The surface this binder covers on Gll3044, a protein from Gloeobacterales, is built mostly from helices and edged by loops, with hydrophobic side chains lying among charged ones. The binder is a minibinder of 82 residues. Nothing here comes from an experiment: the structures and the binding outcomes alike are computed.

The target sequence: MWRVLLDLNVFVAYVLGLSKGRTDTAAQFLVQCVRDGSCALGPLQLVVSWGMLNRLEVVLMRLGYDPVASKGFAEAVAELARLGPFQEFPSVTLGGMGVVALKDEEDAHVLGTAVAGRARILITANFKDFDAELLRLVPGLVGEIKRPDHDLLVAHPKIAARWFREGNIDFR

The starting binder: SERELYRAFLRRSGGDLERMAELVRENYRRSVSGLDPADGFDPDSEYSQRFRLFSDLLFGIYPPALRAPPSPEGEEEYRREL

Predicted structure:
Amino acid sequence: MWRVLLDLNVFVAYVLGLSKGRTDTAAQFLVQCVRDGSCALGPLQLVVSWGMLNRLEVVLMRLGYDPVASKGFAEAVAELARLGPFQEFPSVTLGGMGVVALKDEEDAHVLGTAVAGRARILITANFKDFDAELLRLVPGLVGEIKRPDHDLLVAHPKIAARWFREGNIDFR
Amino acid sequence: SERELYRAFLRRSGGDLERMAELVRENYRRSVSGLDPADGFDPDSEYSQRFRLFSDLLFGIYPPALRAPPSPEGEEEYRREL
């Protein structure tokens, strides 16, 4: 079973894709896999926190989406994680200490969520946001954050989508 | 069918999207209450099929309102902040 964290920008790209009629993007595919609870790698469990979901709601509203729909979508993502196929819901408290000192508080919160939720894969296009902790396996596309009790793969959405589609984790 | 079930929940909620989401969640909990959660490791199991139906219904409630175009100003600001 793979515990995965989709950076909130993956959900934003998903919503923007819906608005533009896109059906073939990495964000569309990754969110569909999480909605399915599985991919070719096997069972999937979404990892999120309330801080990430609150930020998702704010970003959607700033993009001009209806406030009720923006809140409802963030709640749907929360429900997907809470009532997922394994009924596990990790949370990270607001203001909790991060695991690293990053420049951006939001990036520290995302990493803290991934560690606290035991995510195996963090999916994000923004590798530079984690540079202090990141071991680069494929520059800009695949990295690893090694922790004393937990290793975390970091992958660009296009790479993660290939892994999920093919059922194989590789560093090509 | 998933479409027929969606429409039934929409009618029962009287168009209130939060109530519709509550009905969808309650239906899911009932539908899996007699099943073994360990069957979630098998994507072809009844448990996994019920979860996929739940997630499809849930993600069908709010996305129609999110299909409206984003504001050009908001989209430009978002791109700048990435």
């Amino acid at each position: 079973m793979w515990r995965v964290l989709l950076d909130l920008n993956v959900f934003v790209a998903y919503v923007l894709g819906l608005s533009k009629g896109r059906t073939d993007t990495a964000a569309q595919f990754l969110v569909q896999c999480v909605r399915d609870g599985s991919c070719a790698l096997g069972p999937l469990q979404l990892v999120v926190s309330w801080g990430m979901l609150n930020r998702l709601e704010v970003v959607l509203m700033r993009l001009g989406y209806d406030p009720v729909a923006s809140k409802g979508f963030a709640e749907a993502v929360a429900e997907l994680a809470r009532l997922g196929p394994f009924q596990e819901f990790p949370s990270v408290t607001l203001g909790g200490m991060g695991v690293v000192a990053l420049k951006d508080e939001e990036d520290a919160h995302v990493l803290g969520t991934a560690v606290a939720g035991r995510a195996r894969i963090l999916i994000t296009a923004n590798f530079k946001d984690f540079d202090a902790e990141l071991l680069r396996l494929v520059p800009g596309l695949v990295g690893e954050i090694k922790r004393p009790d937990h290793d975390l793969l970091v992958a660009h959405p296009k790479i993660a989508a290939r892994w999920f589609r093919e059922g194989n984790i590789d560093f090509r | 069918s998933e479409r027929e079930l969606y429409r039934a929940f929409l009618r029962r909620s009287g168009g209130d999207l939060e109530r519709m989401a509550e009905l969808v969640r309650e239906n899911y909990r009932r539908s899996v209450s007699g099943l073994d959660p360990a069957d979630g490791f098998d994507p072809d199991s009844e448990y996994s099929q019920r979860f996929r139906l739940f997630s499809d219904l849930l993600f069908g409630i709010y996305p129609p309102a999110l299909r409206a175009p984003p504001s050009p100003e908001g989209e430009e600001e978002y791109r700048r902040e990435l």

At the outset, the binder's helix 4 lays F51, F54, L58, F59, Y62 and L66 along the target, mainly against the stretch from A69 to L83. Binder Y28 and F41 sit by the target's L83 and F86, while in helix 5, Y78 rests among target V12, L16, V59 and L63. Each mutant is made from the best design so far, the incumbent, and judged against it. Substitutions always refer to the binder.

We begin with R52L+L58R+L66F, and predicted binding is sharply reduced. The mutant has no reliable pose, so we can only reason from the old contacts. Binder R52 lies against target D36, L58 against A76, and L66 among V15, Y65, A69 and F73. Putting a charge at one hydrophobic contact and a rigid ring at another could disrupt both.

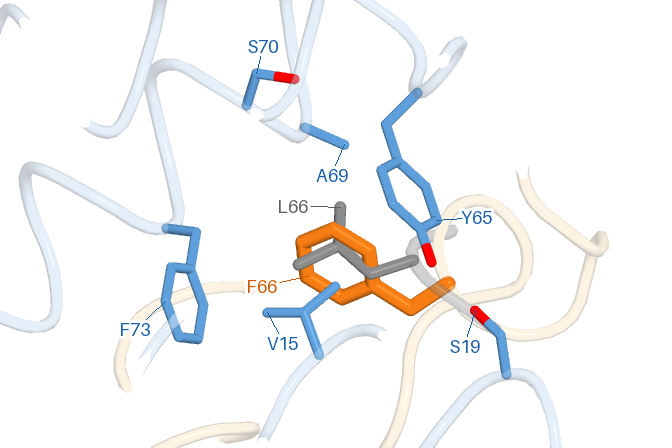
L66F beside target V15, Y65, A69 and F73, with the old side chain gray, the new one orange and the target's residues blue. In every panel, a dashed line is a polar contact in that particular model; the description keeps to bonds found in a majority of the models.

F51M+L58S is expected to be a much weaker binder, and it too cannot be placed with confidence. The binder's F51 ring normally spans target D36, G37, L80 and L83 through P85. Methionine lacks that flat face, and serine offers target A76 little hydrophobic surface, so either may contribute.

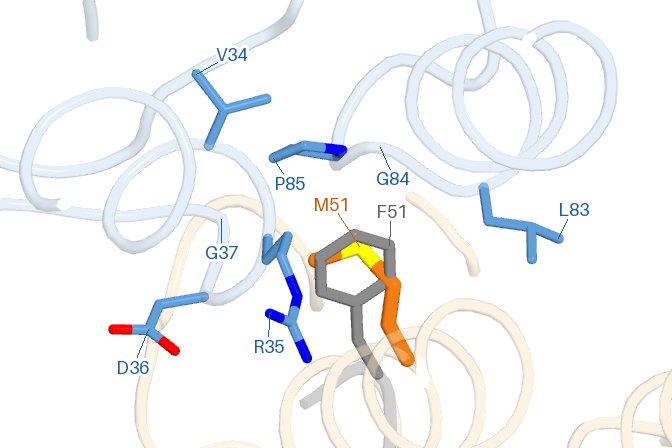
F51M near target D36, G37, L83 and P85.

With F51Y+G74D, predicted affinity is lower. The tyrosine adds a hydrogen bond to the backbone of target V34 but leaves L83, while the aspartate only grazes target R62 and L63. Binder A68 and S71 also lose their backbone hydrogen bonds to the target, which may outweigh the new one.

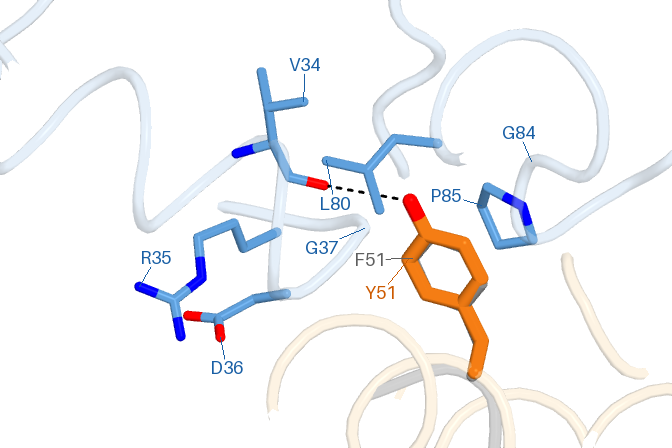
F51Y with target V34, D36, L80 and P85.

F54K+S55Y brings a large predicted loss and no dependable pose. In the incumbent, F54 covers target L83, and S55 sits close enough to target R35 to hydrogen-bond with its backbone. Lysine is a poor partner for leucine, and tyrosine may be too big for serine's space.

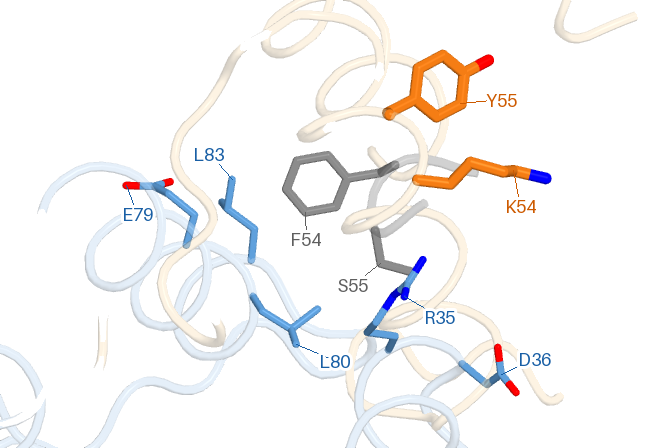
F54K+S55Y laid onto the earlier design's pose, near target R35, E79 and L83.

Next, F59Y+A68E underperforms in silico. The tyrosine keeps target R35, F73 and L80 but gives up A76 and V77, suggesting that a hydroxyl fits this greasy site poorly. In the binder's loop, position 68 also loses its backbone hydrogen bond to target S19.

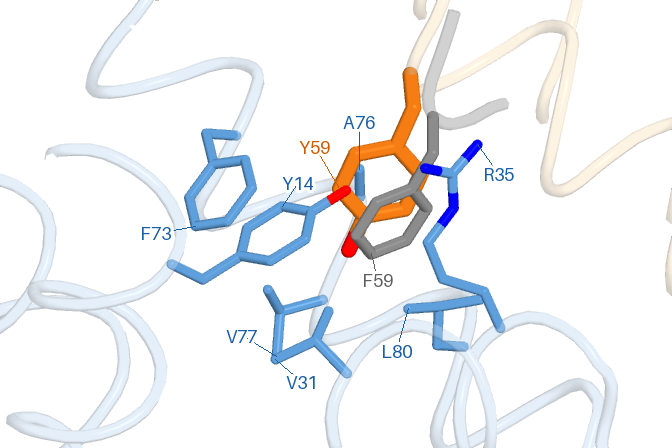
F59Y among target R35, F73, A76, V77 and L80.

For Y28F+R29P+Y47N, predicted affinity is far lower, and the binding mode is unresolved. Binder Y28 loses the hydroxyl that bonds to the backbone of target L83, and Y47 loses the ring that rests on target P85. Replacing R29 removes a like charge near target R82, but proline may well distort the binder's helix 2.

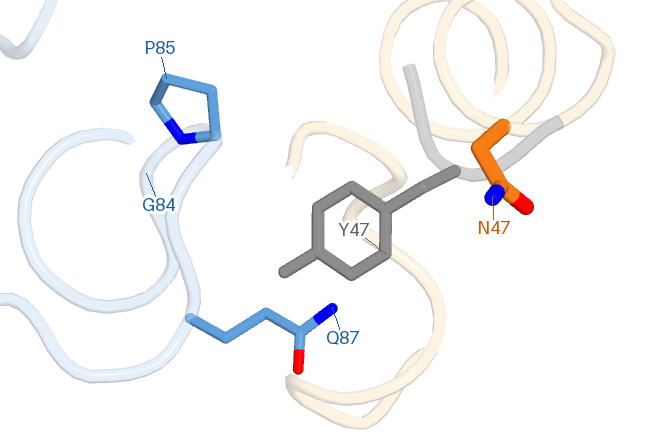
Y47N beside target G84, P85 and Q87.

F51W+F54L gives a predicted loss. Tryptophan holds on to target L80 and L83 through P85 but no longer meets D36 or G37, and the shorter leucine hardly reaches target L83. Both remain hydrophobic, so shape is the likelier problem.

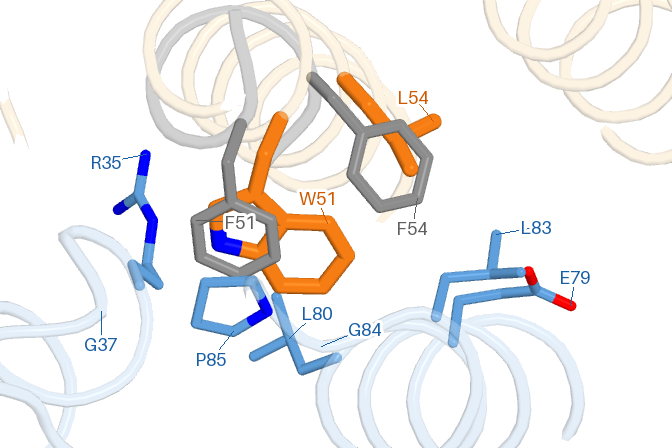
F51W+F54L with target G37, L80, L83 and P85.

Under G74N+L82A, predicted binding is essentially unchanged. Asparagine settles against target L63, which glycine only brushed, and binder position 82 stays at the fringe near target N9. These edge positions appear tolerant, but with no advantage shown, the starting design remains the incumbent.

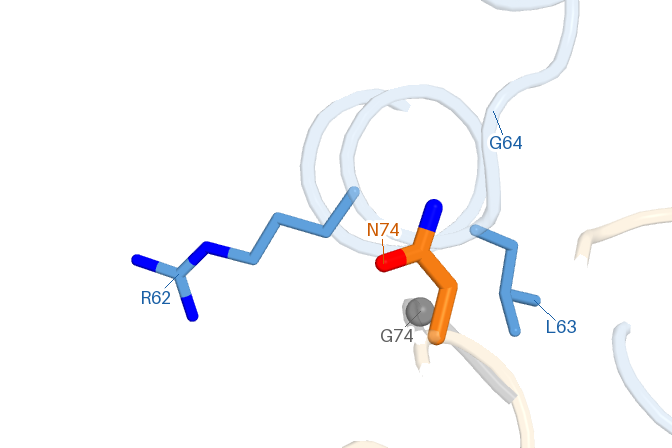
G74N next to target R62, L63 and G64.

F41R+S55A outperforms the incumbent in silico. In the binder's helix 3, arginine gives up phenylalanine's contact with target M1, keeps F86 and forms a salt bridge with E88. Its long stem and charged tip plausibly suit a ring and an acid lying side by side. Alanine still touches target R35 without serine's hydrogen bond, and it generally favors a helix. Both substitutions are carried forward.

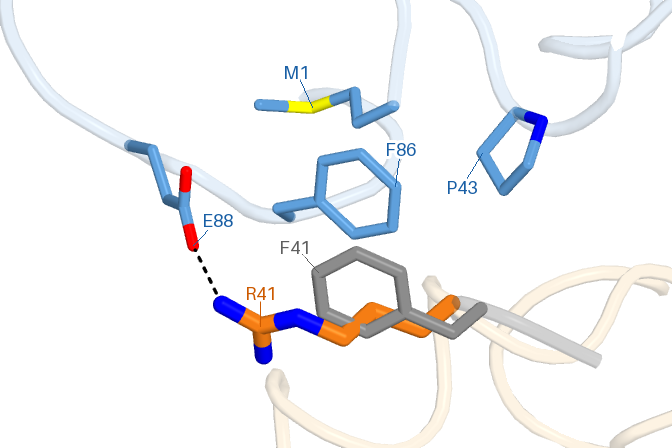
F41R with target M1, F86 and E88.

Y28R+L58P is expected to bind far more weakly, and no trustworthy pose emerges. Binder Y28 had been leaning on target L83, and L58 on A76 and E79. Arginine removes an aromatic contact, while proline probably kinks the binder's main contact helix.

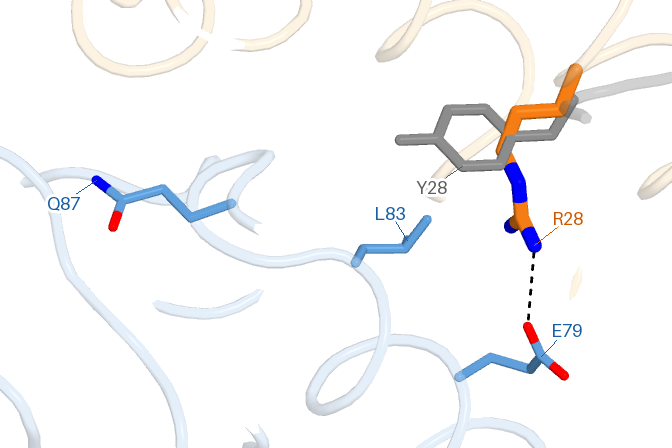
Y28R near target E79, L83 and Q87.

With D56L+P63E+P64E, predicted binding is greatly improved. Neither proline had a lasting target contact. Now binder E63 hydrogen-bonds to target Y14, lies against Y14 and L18, and forms a salt bridge with R35, replacing the one lost with binder D56. L56 only skims that arginine, and E64 makes no persistent contact. The new anchor is an attractive explanation, though removing prolines may also reshape helix 4 favorably. This mutant becomes the incumbent.

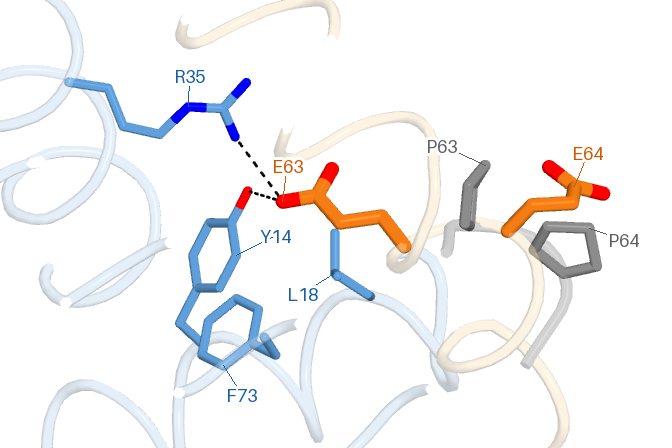
P63E+P64E with target Y14, L18, R35 and F73.

Y28F+R79L yields a predicted gain. Phenylalanine rests on target L83 just as the tyrosine did, whose hydroxyl was no longer bonding to the target in the incumbent. Binder position 79 has no stable contact before or after, although binder R41 picks up a hydrogen bond to the backbone of target P85. The contacts do not clearly explain the gain. We keep both substitutions.

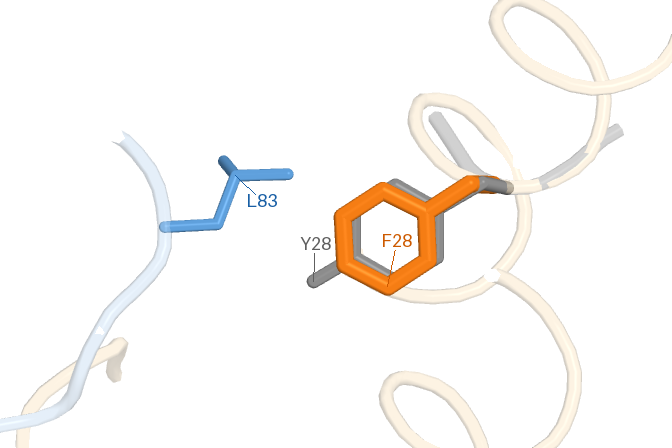
Y28F against target L83.

Predicted affinity is lower for Y78T+L82F. Binder Y78 had hydrogen-bonded to target N9 and nestled against V12, V59 and L63, and threonine keeps none of this. Phenylalanine also loses the contact that binder L82 had with target N9. This end of the binder seems to loosen, perhaps because threonine cannot reach into the hydrophobic patch.

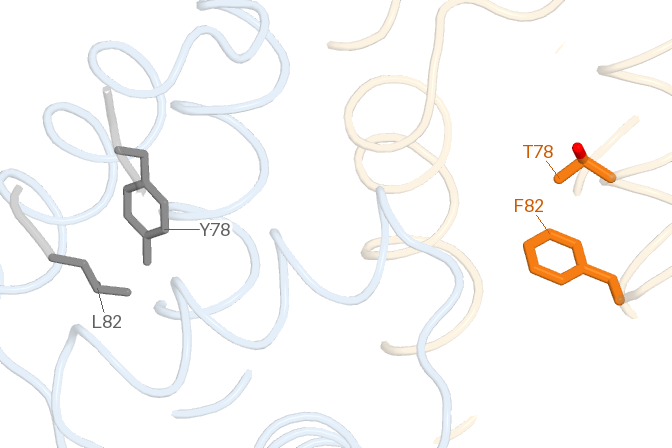
Y78T+L82F with the old binder laid onto the new pose, and no target residue near enough to draw.

F54I+L66T+Y78F underperforms by a wide margin in silico. Isoleucine retains target L83 but drops E79. Threonine keeps target V15 and Y65 and gains a backbone hydrogen bond to S19, yet loses A69 and F73. Phenylalanine stays by target V12, but without the hydrogen bond to N9 or the contacts with V59 and L63. Thinner packing at separate sites probably adds up.

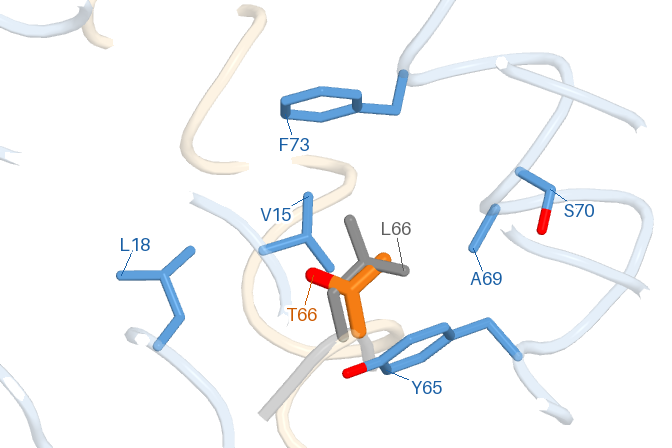
L66T among target V15, Y65, A69 and F73.

F54K+R67S is expected to be a weaker binder. Lysine forms a salt bridge with target E79 but abandons L83, and binder position 67 stays marginal near target L18 and S19. Binder F28 also leaves target L83, and R41 loses its bridge to target E88. The new ion pair apparently does not repay those losses. The milder outcome here also hints that S55Y added to the earlier trouble with F54K, though the backgrounds differ.

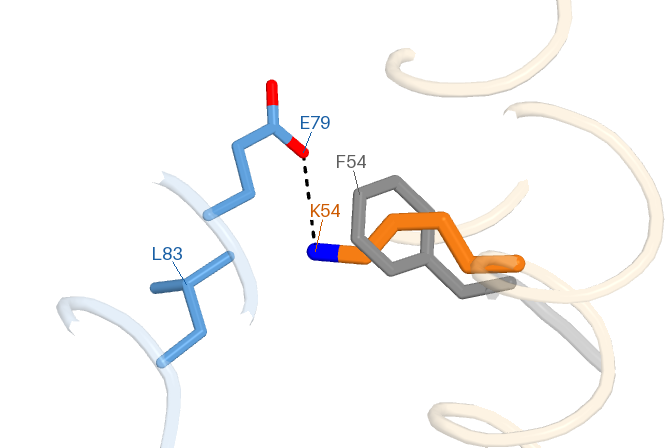
F54K with target E79 and L83.

For L56Q+Y78W, predicted binding is reduced. Glutamine, like leucine, scarcely meets target R35. Tryptophan preserves the hydrogen bond to target N9 and the contacts with V12 and L63, and trades V59 for L16. Since so much survives, the contacts offer no clear reason for the drop.

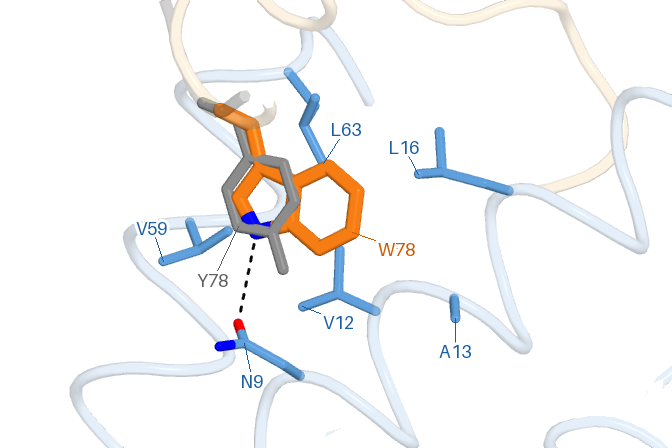
Y78W among target N9, V12, L16, V59 and L63.

L66M+P69H comes out as a predicted loss. Methionine keeps all of leucine's target partners, and histidine adds contact with target G64 and Y65. However, binder P70 comes away from target L16 and Y65, and binder S71 loses its backbone hydrogen bond with target L63. The proline at 69 may have been holding that loop in shape.

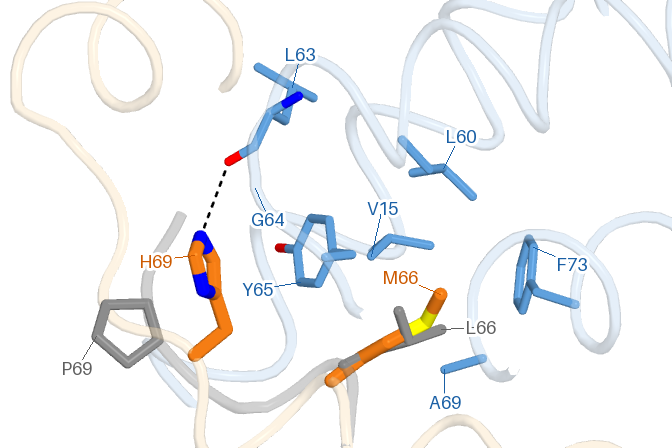
L66M+P69H with target V15, G64, Y65, A69 and F73.

With F28Y+E63F+G74K, predicted affinity is much lower. Tyrosine restores a hydrogen bond to the backbone of target L83, and lysine touches target L63. Phenylalanine at binder position 63 keeps only target L18, forfeiting the bonds to Y14 and R35, and binder R41 loses its bridge to target E88. This supports a role for the glutamate, without isolating it.

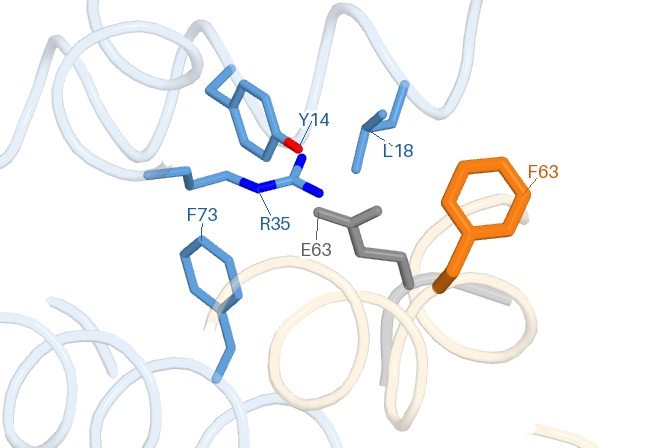
E63F with target Y14, L18, R35 and F73.

The best design overall is therefore the incumbent carrying Y28F+F41R+S55A+D56L+P63E+P64E+R79L. It has a confidently modelled interface and is expected to be a far stronger binder than the start.

Its sequence: SERELYRAFLRRSGGDLERMAELVRENFRRSVSGLDPADGRDPDSEYSQRFRLFALLLFGIYEEALRAPPSPEGEEEYLREL

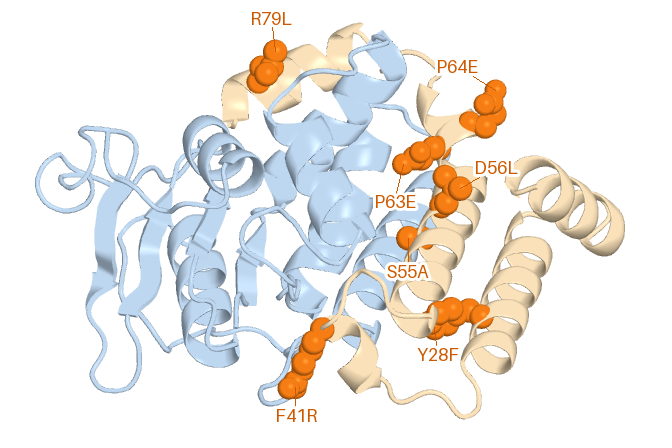
The whole final complex, with the target pale blue, the binder pale orange and the side chains that differ from the start as orange spheres.

So what does this target want? Every mutant combines substitutions, so the lessons for single positions are inferences. The predictions favor a hydrophobic face on the binder's helix 4: phenylalanine at 51, 54 and 59 over the target's F73 to L83 stretch, leucine at 58 against target A76, and leucine at 66 between target V15 and F73. They favor a small residue at binder position 55, a ring at 28 against target L83, and tyrosine at 78, which both bonds to target N9 and covers the hydrophobic residues beside it.

Around that core, the predictions favor charges with a matching partner: binder E63 by target R35 and Y14, and binder R41 by target E88 and F86. Binder positions 74 and 82 seem to allow some variety. What they disfavor is introducing proline into the contact helices, disturbing the binder's loop at 69 to 71, or trading well-fitted hydrophobic contacts for a new hydrogen bond or salt bridge.